Nanobody substitutions against a RelE/StbE family toxin

The target was a bacterial mRNA interferase toxin of the RelE/StbE family, from a type II toxin-antitoxin system.

Target sequence: MKKKYIFSLTKNAEKQLADLEKDIRKRILKKLHFFQRQEDPLSSAKPLSHINAYRFRVGDYRIIVAKKDSNQLVILIVLKIGHRRDVYENFN

Starting nanobody (numbered sequentially, not by an antibody scheme): EVQLVESGGGLVQPGRSLTLSCAASGFTSRSPLMGWYRQAPGKQRELVAAINKNESPPADSVKGRFTISRDNAKNSIYLQMNSLRPEDTALYYCAAEGSFGDGTYWGQGTQVTVSS

Structure prediction before any mutation:
């Protein structure tokens, strides 16, 4: 049975996405759509096991998601979207 | 109080169309992830389609015949069901994913019967 994946953005992630330049925002949305259609979208992500999350990469941008299985749906909750420089520098 | 109210079910002939509606209220989240599920007698409940807040995924769990949509102003989702077949006969449920940790909210279901 093929699992159905869907990305769901938190309020924080929506604001981060909206703050990006239009072309970058479009690229990220297009790539999320592409990942969502794959047989196993998480195979394209790096596990971040210490926080129970996954990291997708779109050019210089990173998308942090949490996985939630719910009723034949695998929900990829987008927690954070940001440039790789901002993500690493902000966390030390 | 969270409420999901389905409507639009009924008896229809094969090949016809039907639109299901689900009105949501009481959510603290502005537009929760929502979906349609169905359960035929003697079968397990199955996902039909889901829709997120700002994007409609290509929701085609029934091979191009059903389309999910959302009206944020009415806080409602819809299921357009075309080319109905007897195999689509089921109780159709609206569902919404609650805030982190809250689980899934369900409506009471609306019956769709496709028969000659």
């Amino acid at each position: 049975m093929k699992k159905k994946y869907i990305f769901s953005l938190t309020k924080n992630a929506e604001k981060q996405l909206a703050d990006l330049e239009k072309d970058i925002r479009k690229r990220i949305l297009k790539k999320l759509h592409f990942f969502q259609r794959q047989e196993d979208p998480l195979s394209s992500a790096k596990p971040l096991s210490h926080i129970n999350a996954y990291r997708f990469r779109v050019g210089d941008y990173r998308i942090i998601v949490a996985k939630k299985d719910s009723n034949q749906l695998v929900i990829l909750i987008v927690l954070k979207i940001g440039h790789r420089r901002d993500v690493y520098e902000n966390f030390n | 109080e969270v409420q999901l109210v389905e409507s639009g079910g009924g008896l229809v002939q094969p090949g016809r169309s039907l639109t299901l509606s689900c009105a949501a209220s009481g959510f603290t989240s502005r537009s929760p992830l929502m979906g349609w599920y169905r359960q035929a007698p003697g079968k397990q409940r199955e996902l039909v389609a889901a829709i997120n807040k700002n994007e409609s995924p290509p929701a085609d769990s029934v091979k191009g015949r059903f389309t999910i949509s959302r009206d944020n102003a009415k806080n409602s989702i819809y299921l357009q069901m075309n080319s109905l077949r007897p195999e689509d006969t089921a109780l159709y449920y609206c569902a919404a994913e609650g805030s982190f940790g809250d689980g899934t909210y369900w409506g009471q279901g609306t019956q769709v019967t496709v028969s000659s």

All structures and binding outcomes here were computed predictions, not laboratory measurements.

Step 1. Swapped into the starting nanobody, the first parent, p.Asn52Lys and p.Thr104Asn greatly impaired predicted binding. In the parent, Asn52 in CDR2 lay against target Ile6 and hydrogen-bonded to the backbone of target Phe7, while Thr104 in CDR3 hydrogen-bonded to target Ser70 and Asn71. The variant could not be placed reliably. Disruption of either site was plausible, and both substitutions were dropped.

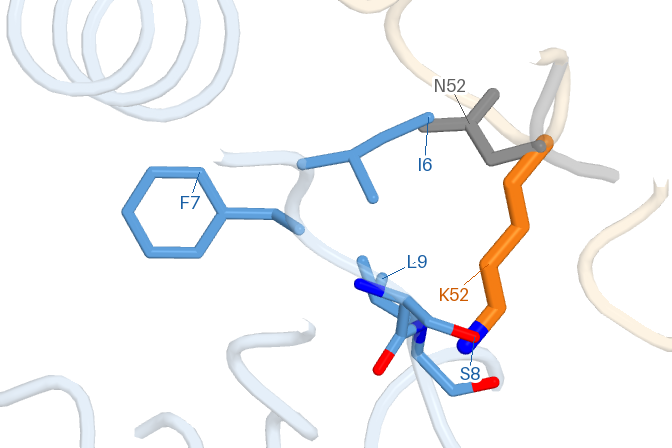
The p.Asn52Lys variant laid onto the parent's pose, with the old side chain gray, the new one orange, and target Ile6, Phe7, Ser8 and Leu9 blue. Here and below, any dashes link polar atoms that lie close in one sampled model; the text follows the consensus of the predictions, so the two can differ.

Step 2. The CDR2 substitutions p.Ala50Val and p.Glu55Phe seemed to help predicted binding, and this variant became the parent. Val50 kept alanine's contact with target Leu73 and also reached Ile6. Glu55 had lacked a steady partner, whereas Phe55 settled between target strand residues Phe7 and Leu9 and helix residues Leu29, Leu32 and His33. Both changes brought nonpolar surface to largely nonpolar patches, so either could have contributed. Binder Lys53 stopped packing against target Glu14.

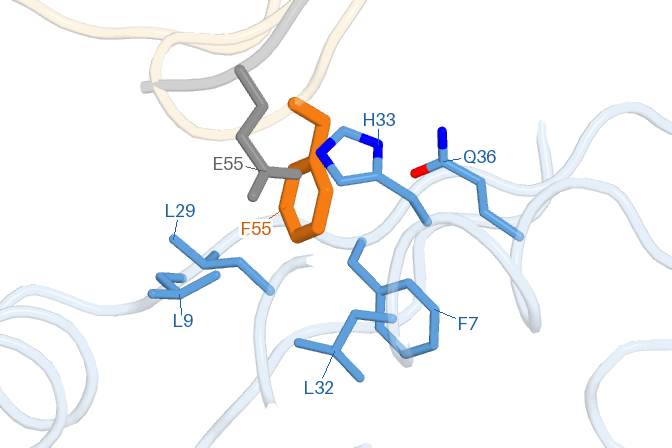
The p.Glu55Phe substitution with target Phe7, Leu9, Leu29, Leu32, His33 and Gln36.

Step 3. With p.Ser56Thr and p.Thr104Ile, modelled engagement with the target likely faded, and the parent was kept. In CDR2, Ser56 had only grazed target His33 and Gln36, while Thr56 rested against target Leu32. Ile104 still touched target Asn71 but, lacking a hydroxyl, gave up the hydrogen bonds to Ser70 and Asn71. That polar loss may have outweighed the new packing.

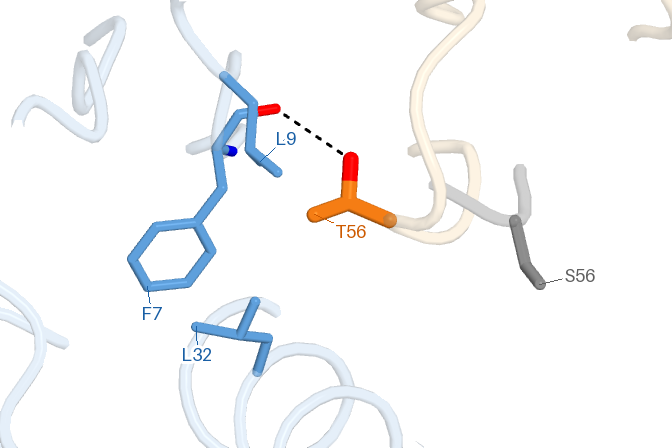
The p.Ser56Thr substitution near target Phe7, Leu9 and Leu32, with the parent laid onto the new pose.

Step 4. Relative to the parent, p.Asn52Leu and p.Phe55Tyr made the predicted interaction weaker and were discarded. No dependable arrangement of the complex emerged, so only the old contacts offered clues. A leucine side chain could not reproduce Asn52's hydrogen bond to the target Phe7 backbone, and tyrosine would have brought a hydroxyl into the mostly nonpolar surroundings of binder Phe55.

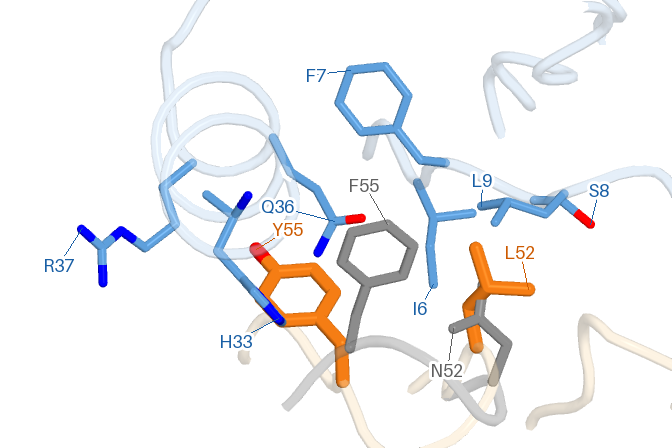
The p.Phe55Tyr and p.Asn52Leu variant laid onto the parent's pose, near target Ile6 through Leu9, His33, Gln36 and Arg37.

Step 5. Introduced together, p.Phe55Arg and p.Phe100Val left predicted binding about the same, and the parent stayed. Arg55 abandoned the phenylalanine's site to lie against target Ala18, near the like charge of target Arg25. In CDR3, Val100 lost Phe100's contact with target Ile77. These apparently unfavorable contacts did not explain the neutral outcome, which cautioned against treating either phenylalanine as indispensable.

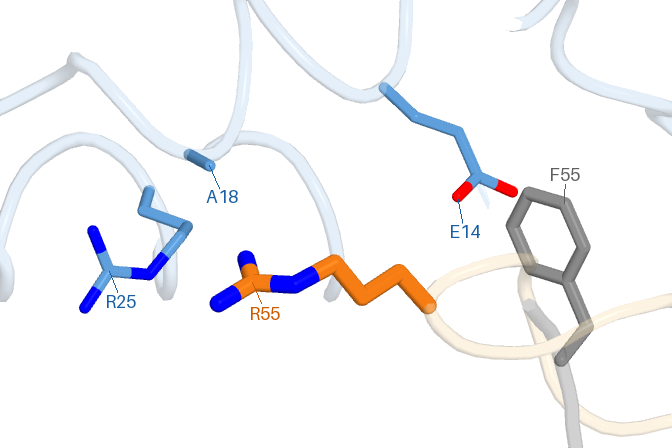
The p.Phe55Arg substitution near target Glu14, Ala18 and Arg25, with the parent laid onto the new pose.

Step 6. The pair p.Val50Trp and p.Phe55Trp seemed to hurt computed binding and was not kept. Trp50 retained target Leu73 but lost Ile6. Trp55 met the same target residues as phenylalanine had, and binder Pro57 gained a contact with target His33. The larger rings thus found no new partners themselves, and one or both may have fitted less comfortably.

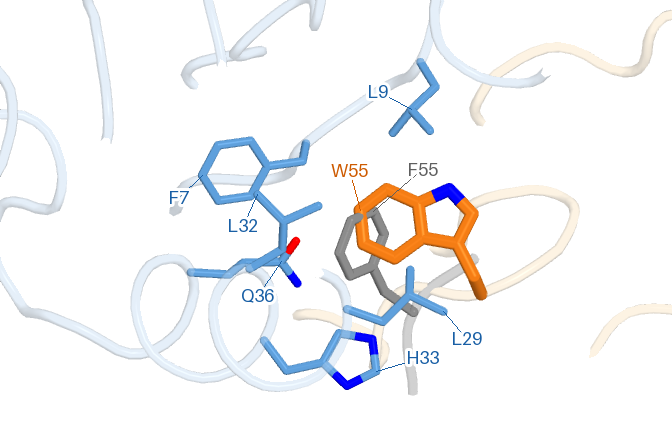
The p.Phe55Trp substitution with target Phe7, Leu9, Leu29, Leu32, His33 and Gln36.

Step 7. In the variant carrying p.Leu33Asn and p.Phe100Thr, predicted engagement likely declined, so the parent remained. Leu33 in CDR1 had bridged target Ile6 and Ile75, but Asn33 reached only Ile6. Thr100 lost contact with target Ile77, and binder Thr104 lost its hydrogen bond to target Ser70. The more polar replacements were probably poorer partners for these strand isoleucines, though their separate effects were unresolved.

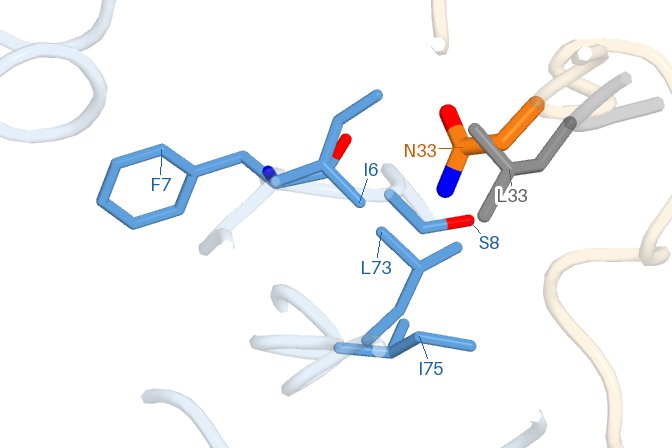
The p.Leu33Asn substitution with target Ile6, Phe7, Ser8, Leu73 and Ile75.

Step 8. Compared with the parent, p.Ser99Gly and p.Phe100Tyr made the modelled interaction neither stronger nor weaker, and neither was adopted. Binder position 99 only brushed target Lys68, whether serine or glycine. Tyr100 preserved the contact with target Ile77 and added Ala66. This part of CDR3 appeared tolerant, and an extra contact did not guarantee a gain.

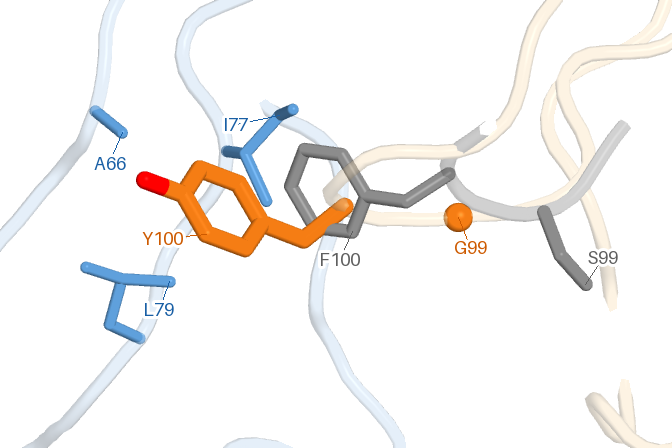
The p.Phe100Tyr and p.Ser99Gly substitutions with target Ala66, Ile77 and Leu79.

Step 9. Placed in the parent, p.Ser29Arg and p.Ser99Lys did not appreciably alter predicted binding and were left behind. Arg29 in CDR1 made only glancing contact with target Lys11, as serine had. Lys99 had no steady partner, where serine had skimmed target Lys68. Both new positive charges probably stayed too peripheral to matter.

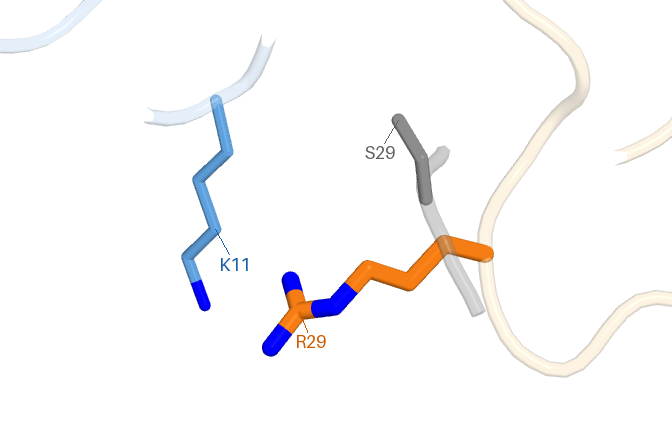
The p.Ser29Arg substitution with target Lys11.

Step 10. On its own, p.Leu33Val seemed to help predicted binding, and it was carried forward. Val33 lay against target Ile6 and Ile75, just as leucine had, so the contacts alone did not explain the gain. A shorter, beta-branched side chain has fewer conformations available and may have fitted the strand surface more easily while remaining nonpolar.

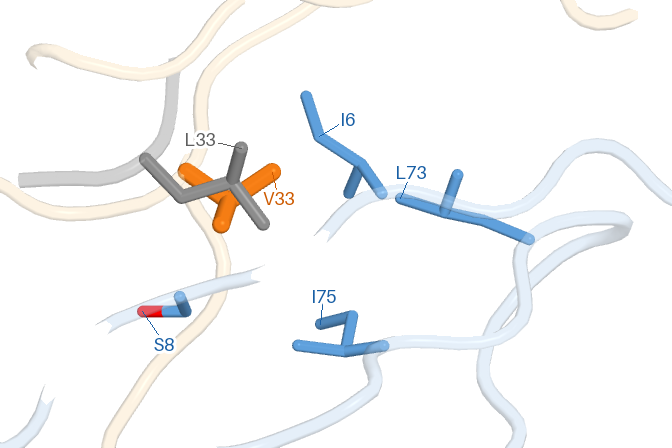
The p.Leu33Val substitution with target Ile6, Ser8, Leu73 and Ile75.

Step 11. The p.Ser99Lys variant's computed engagement likely remained steady, and the parent was retained. Lys99, like serine, scarcely reached target Lys68. Elsewhere, binder Ser56 gained backbone hydrogen bonds with target His33 and Gln36, without evident benefit. This single substitution agreed with step 9 that lysine offered little here.

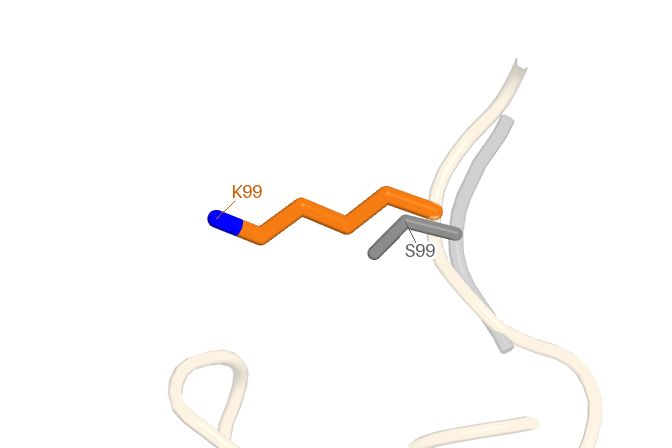
The p.Ser99Lys substitution, with no target residue close enough to be drawn.

Step 12. Relative to the parent, p.Asn54Tyr and p.Ser99Val made the predicted interaction stronger, and both were adopted. In CDR2, Asn54 had only skirted the target. Tyr54 packed against target Leu9, Glu14 and Leu29, hydrogen-bonded to Glu14 and made a backbone hydrogen bond with His33. Val99 reached target Ile77. Binder Pro57 also gained target Lys4 and Gln36, and binder Phe100 gained target Thr10, although Phe55 lost target Leu29. Filling loosely occupied sites plausibly helped, but the credit could not be divided.

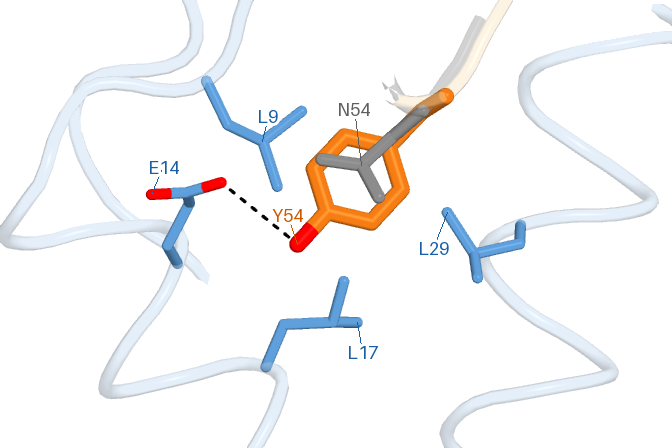
The p.Asn54Tyr substitution with target Leu9, Glu14, Leu17 and Leu29.

Step 13. Swapped into this parent, p.Val50Ala and p.Tyr54Val impaired modelled binding and were rejected. Ala50 kept target Leu73 but fell short of Ile6, and Val54 retained only target Leu9, with none of tyrosine's hydrogen bonds. Binder Val33, Phe55 and Pro57 also lost target Ile75, Ile6 and Lys4, respectively. Both replacements were nonpolar, suggesting that reach mattered as well as hydrophobicity.

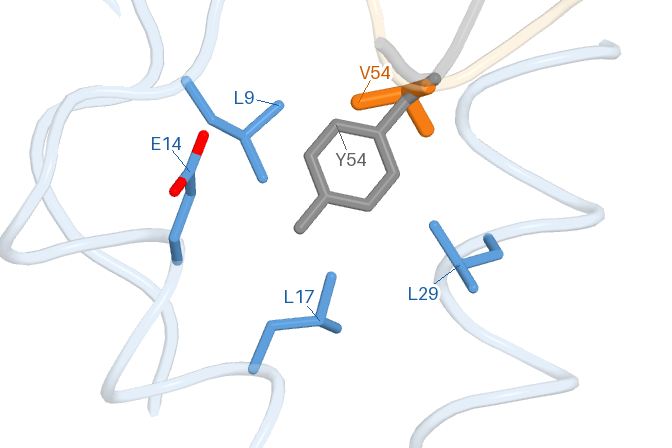
The p.Tyr54Val substitution with target Leu9, Glu14, Leu17 and Leu29.

Step 14. The combination of p.Asn52Ile and p.Phe55Gly seemed to hurt predicted binding badly and was dropped. Ile52 stayed against target Ile6 but lost the hydrogen bond to the Phe7 backbone. Gly55 held none of the ring's contacts with target Ile6, Phe7, Leu32, His33 and Gln36. Among other changes, binder Lys53 lost its salt bridge to target Glu14, and Tyr54 lost target Leu29. Much of CDR2 appeared to loosen, despite a new contact between Val50 and target Lys4.

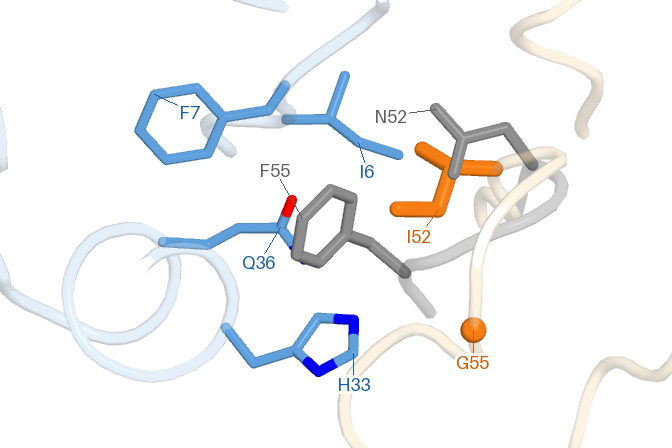
The p.Phe55Gly and p.Asn52Ile substitutions near target Ile6, Phe7, His33 and Gln36, with the parent laid onto the new pose.

Step 15. With p.Asn52Met and p.Lys53Thr, modelled engagement likely faded sharply, and the parent stood. Met52 touched target Ile6 and Phe7 without forming the backbone hydrogen bond. Thr53 had no steady partner, so the salt bridge to target Glu14 disappeared, as did binder Tyr54's hydrogen bond to that glutamate. Packing was both gained and lost nearby, and apparently could not compensate for the missing polar interactions.

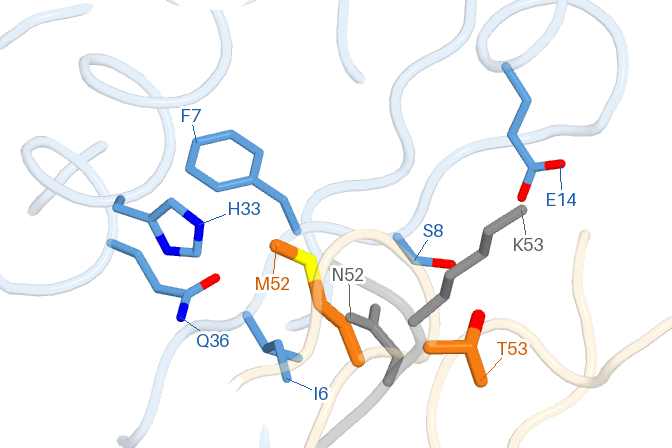
The p.Asn52Met and p.Lys53Thr substitutions with target Ile6, Phe7, Ser8, Glu14, His33 and Gln36.

Step 16. Against the parent, p.Glu97Ile made the predicted interaction neither stronger nor weaker and was not retained. Glu97 in CDR3 had hydrogen-bonded to target Ser70 and Asn71 and rested on Leu73 and Ile75, whereas Ile97 merely grazed the latter pair. The nanobody shifted, bringing its Val33 and Tyr54 onto target Ser8 and its Val50 onto target Lys4 while shedding other contacts. That rearrangement may have offset the losses.

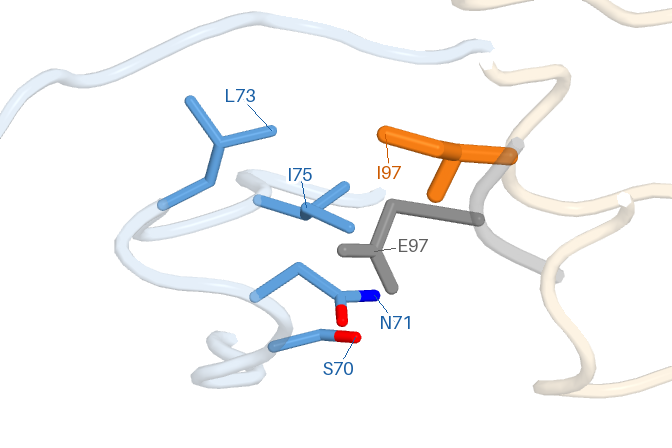
The p.Glu97Ile substitution with target Ser70, Asn71, Leu73 and Ile75.

Step 17. Introduced into the parent, p.Asn52Thr and p.Pro57Thr greatly boosted predicted binding, and both were carried forward. Thr52 preserved the contact with target Ile6 and the hydrogen bond to the Phe7 backbone, and added Ser8. Thr57 only brushed the target residues that proline had packed against. Binder Phe55 regained target Leu29 and Ser56 formed a backbone hydrogen bond with target Gln36, while Val33 lost target Ile6 and Tyr54 lost target Glu14. A compact hydrogen-bonding residue at 52 may have suited the strand, or removing proline may have relaxed CDR2; this step could not distinguish them.

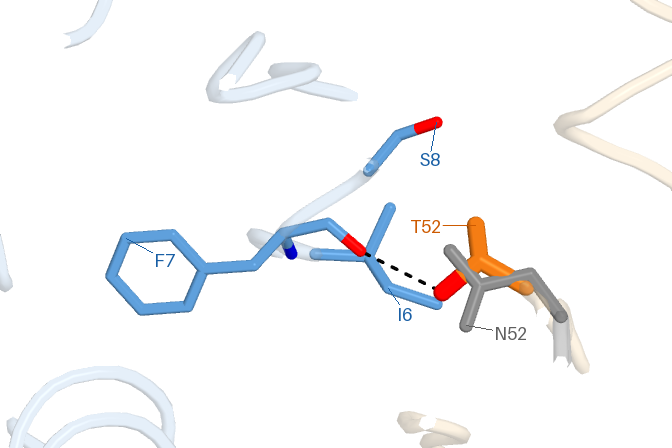
The p.Asn52Thr substitution with target Ile6, Phe7 and Ser8.

Step 18. Together, p.Val33Tyr and p.Thr52Ile seemed to hurt computed binding severely and were discarded. Tyr33 met target Leu73 instead of Ile75. Ile52, beta-branched like threonine but without its hydroxyl, kept target Ile6 and Ser8 and lost the bond to the Phe7 backbone. Binder Tyr54 and Phe55 lost target Leu17 and Leu29, respectively, and Pro58 lost a backbone hydrogen bond with target Lys4. The missing hydroxyl, the bulk at 33, or both could have been responsible.

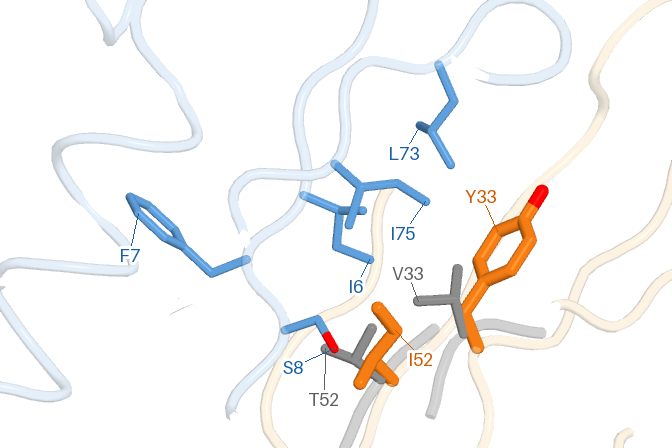
The p.Thr52Ile and p.Val33Tyr substitutions with target Ile6, Phe7, Ser8, Leu73 and Ile75.

Step 19. The p.Tyr54Phe variant's predicted engagement likely remained steady, so tyrosine stayed. Phe54 reproduced the packing against target Leu9, Leu17 and Leu29 and the backbone hydrogen bond with His33, while binder Lys53 gained packing against target Glu14. Tyrosine's hydroxyl was no longer bonded to Glu14 in this parent, so the ring was probably the useful part.

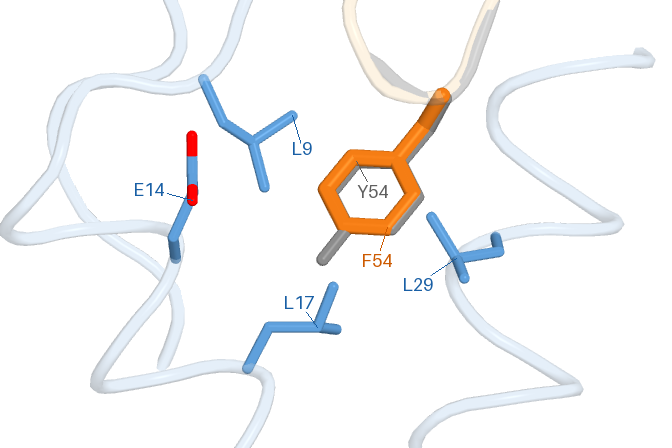
The p.Tyr54Phe substitution with target Leu9, Glu14, Leu17 and Leu29.

The best design overall came from step 17 and carried p.Leu33Val, p.Ala50Val, p.Asn52Thr, p.Asn54Tyr, p.Glu55Phe, p.Pro57Thr and p.Ser99Val. It was predicted to bind far better than the starting nanobody, with a confidently modelled interface.

Final sequence: EVQLVESGGGLVQPGRSLTLSCAASGFTSRSPVMGWYRQAPGKQRELVAVITKYFSTPADSVKGRFTISRDNAKNSIYLQMNSLRPEDTALYYCAAEGVFGDGTYWGQGTQVTVSS

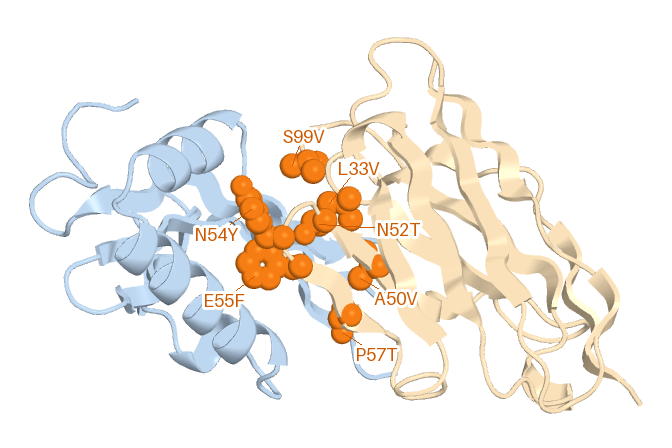
The whole final complex, with the target pale blue, the binder pale orange and side chains that differ from the start as orange spheres.

The predictions favored an interface centered on CDR2. At binder position 52, they preferred a small side chain able to hydrogen-bond to the target Phe7 backbone, such as threonine or asparagine. Every variant with lysine, leucine, isoleucine or methionine there fared worse, although each carried another substitution. Aromatic residues suited the neighboring target patch around Leu9, Leu17, Leu29 and Leu32: tyrosine or phenylalanine at binder 54 and phenylalanine at 55, with the neutral Arg55 variant an unexplained exception. Binder Lys53 supplied a positive partner for target Glu14.

Against the target's strand residues Ile6, Leu73, Ile75 and Ile77, the predictions favored compact nonpolar side chains, with valine at binder positions 33, 50 and 99, though only the gain at 33 was isolated. Binder Tyr37, Glu97, Thr104 and backbone hydrogen bonds at Arg45 and Leu47 engaged target Ser70 through Gln72. Of these binder residues, Glu97 was replaceable, while both variants lacking Thr104 fared worse.

The paired substitutions suggested avoiding bulky aromatics at binder 33 and 50, asparagine at 33, small replacements for the rings at 54 and 55, and above all the loss of the hydrogen bond at 52. Extra positive charge at binder 29 or 99 brought no predicted benefit.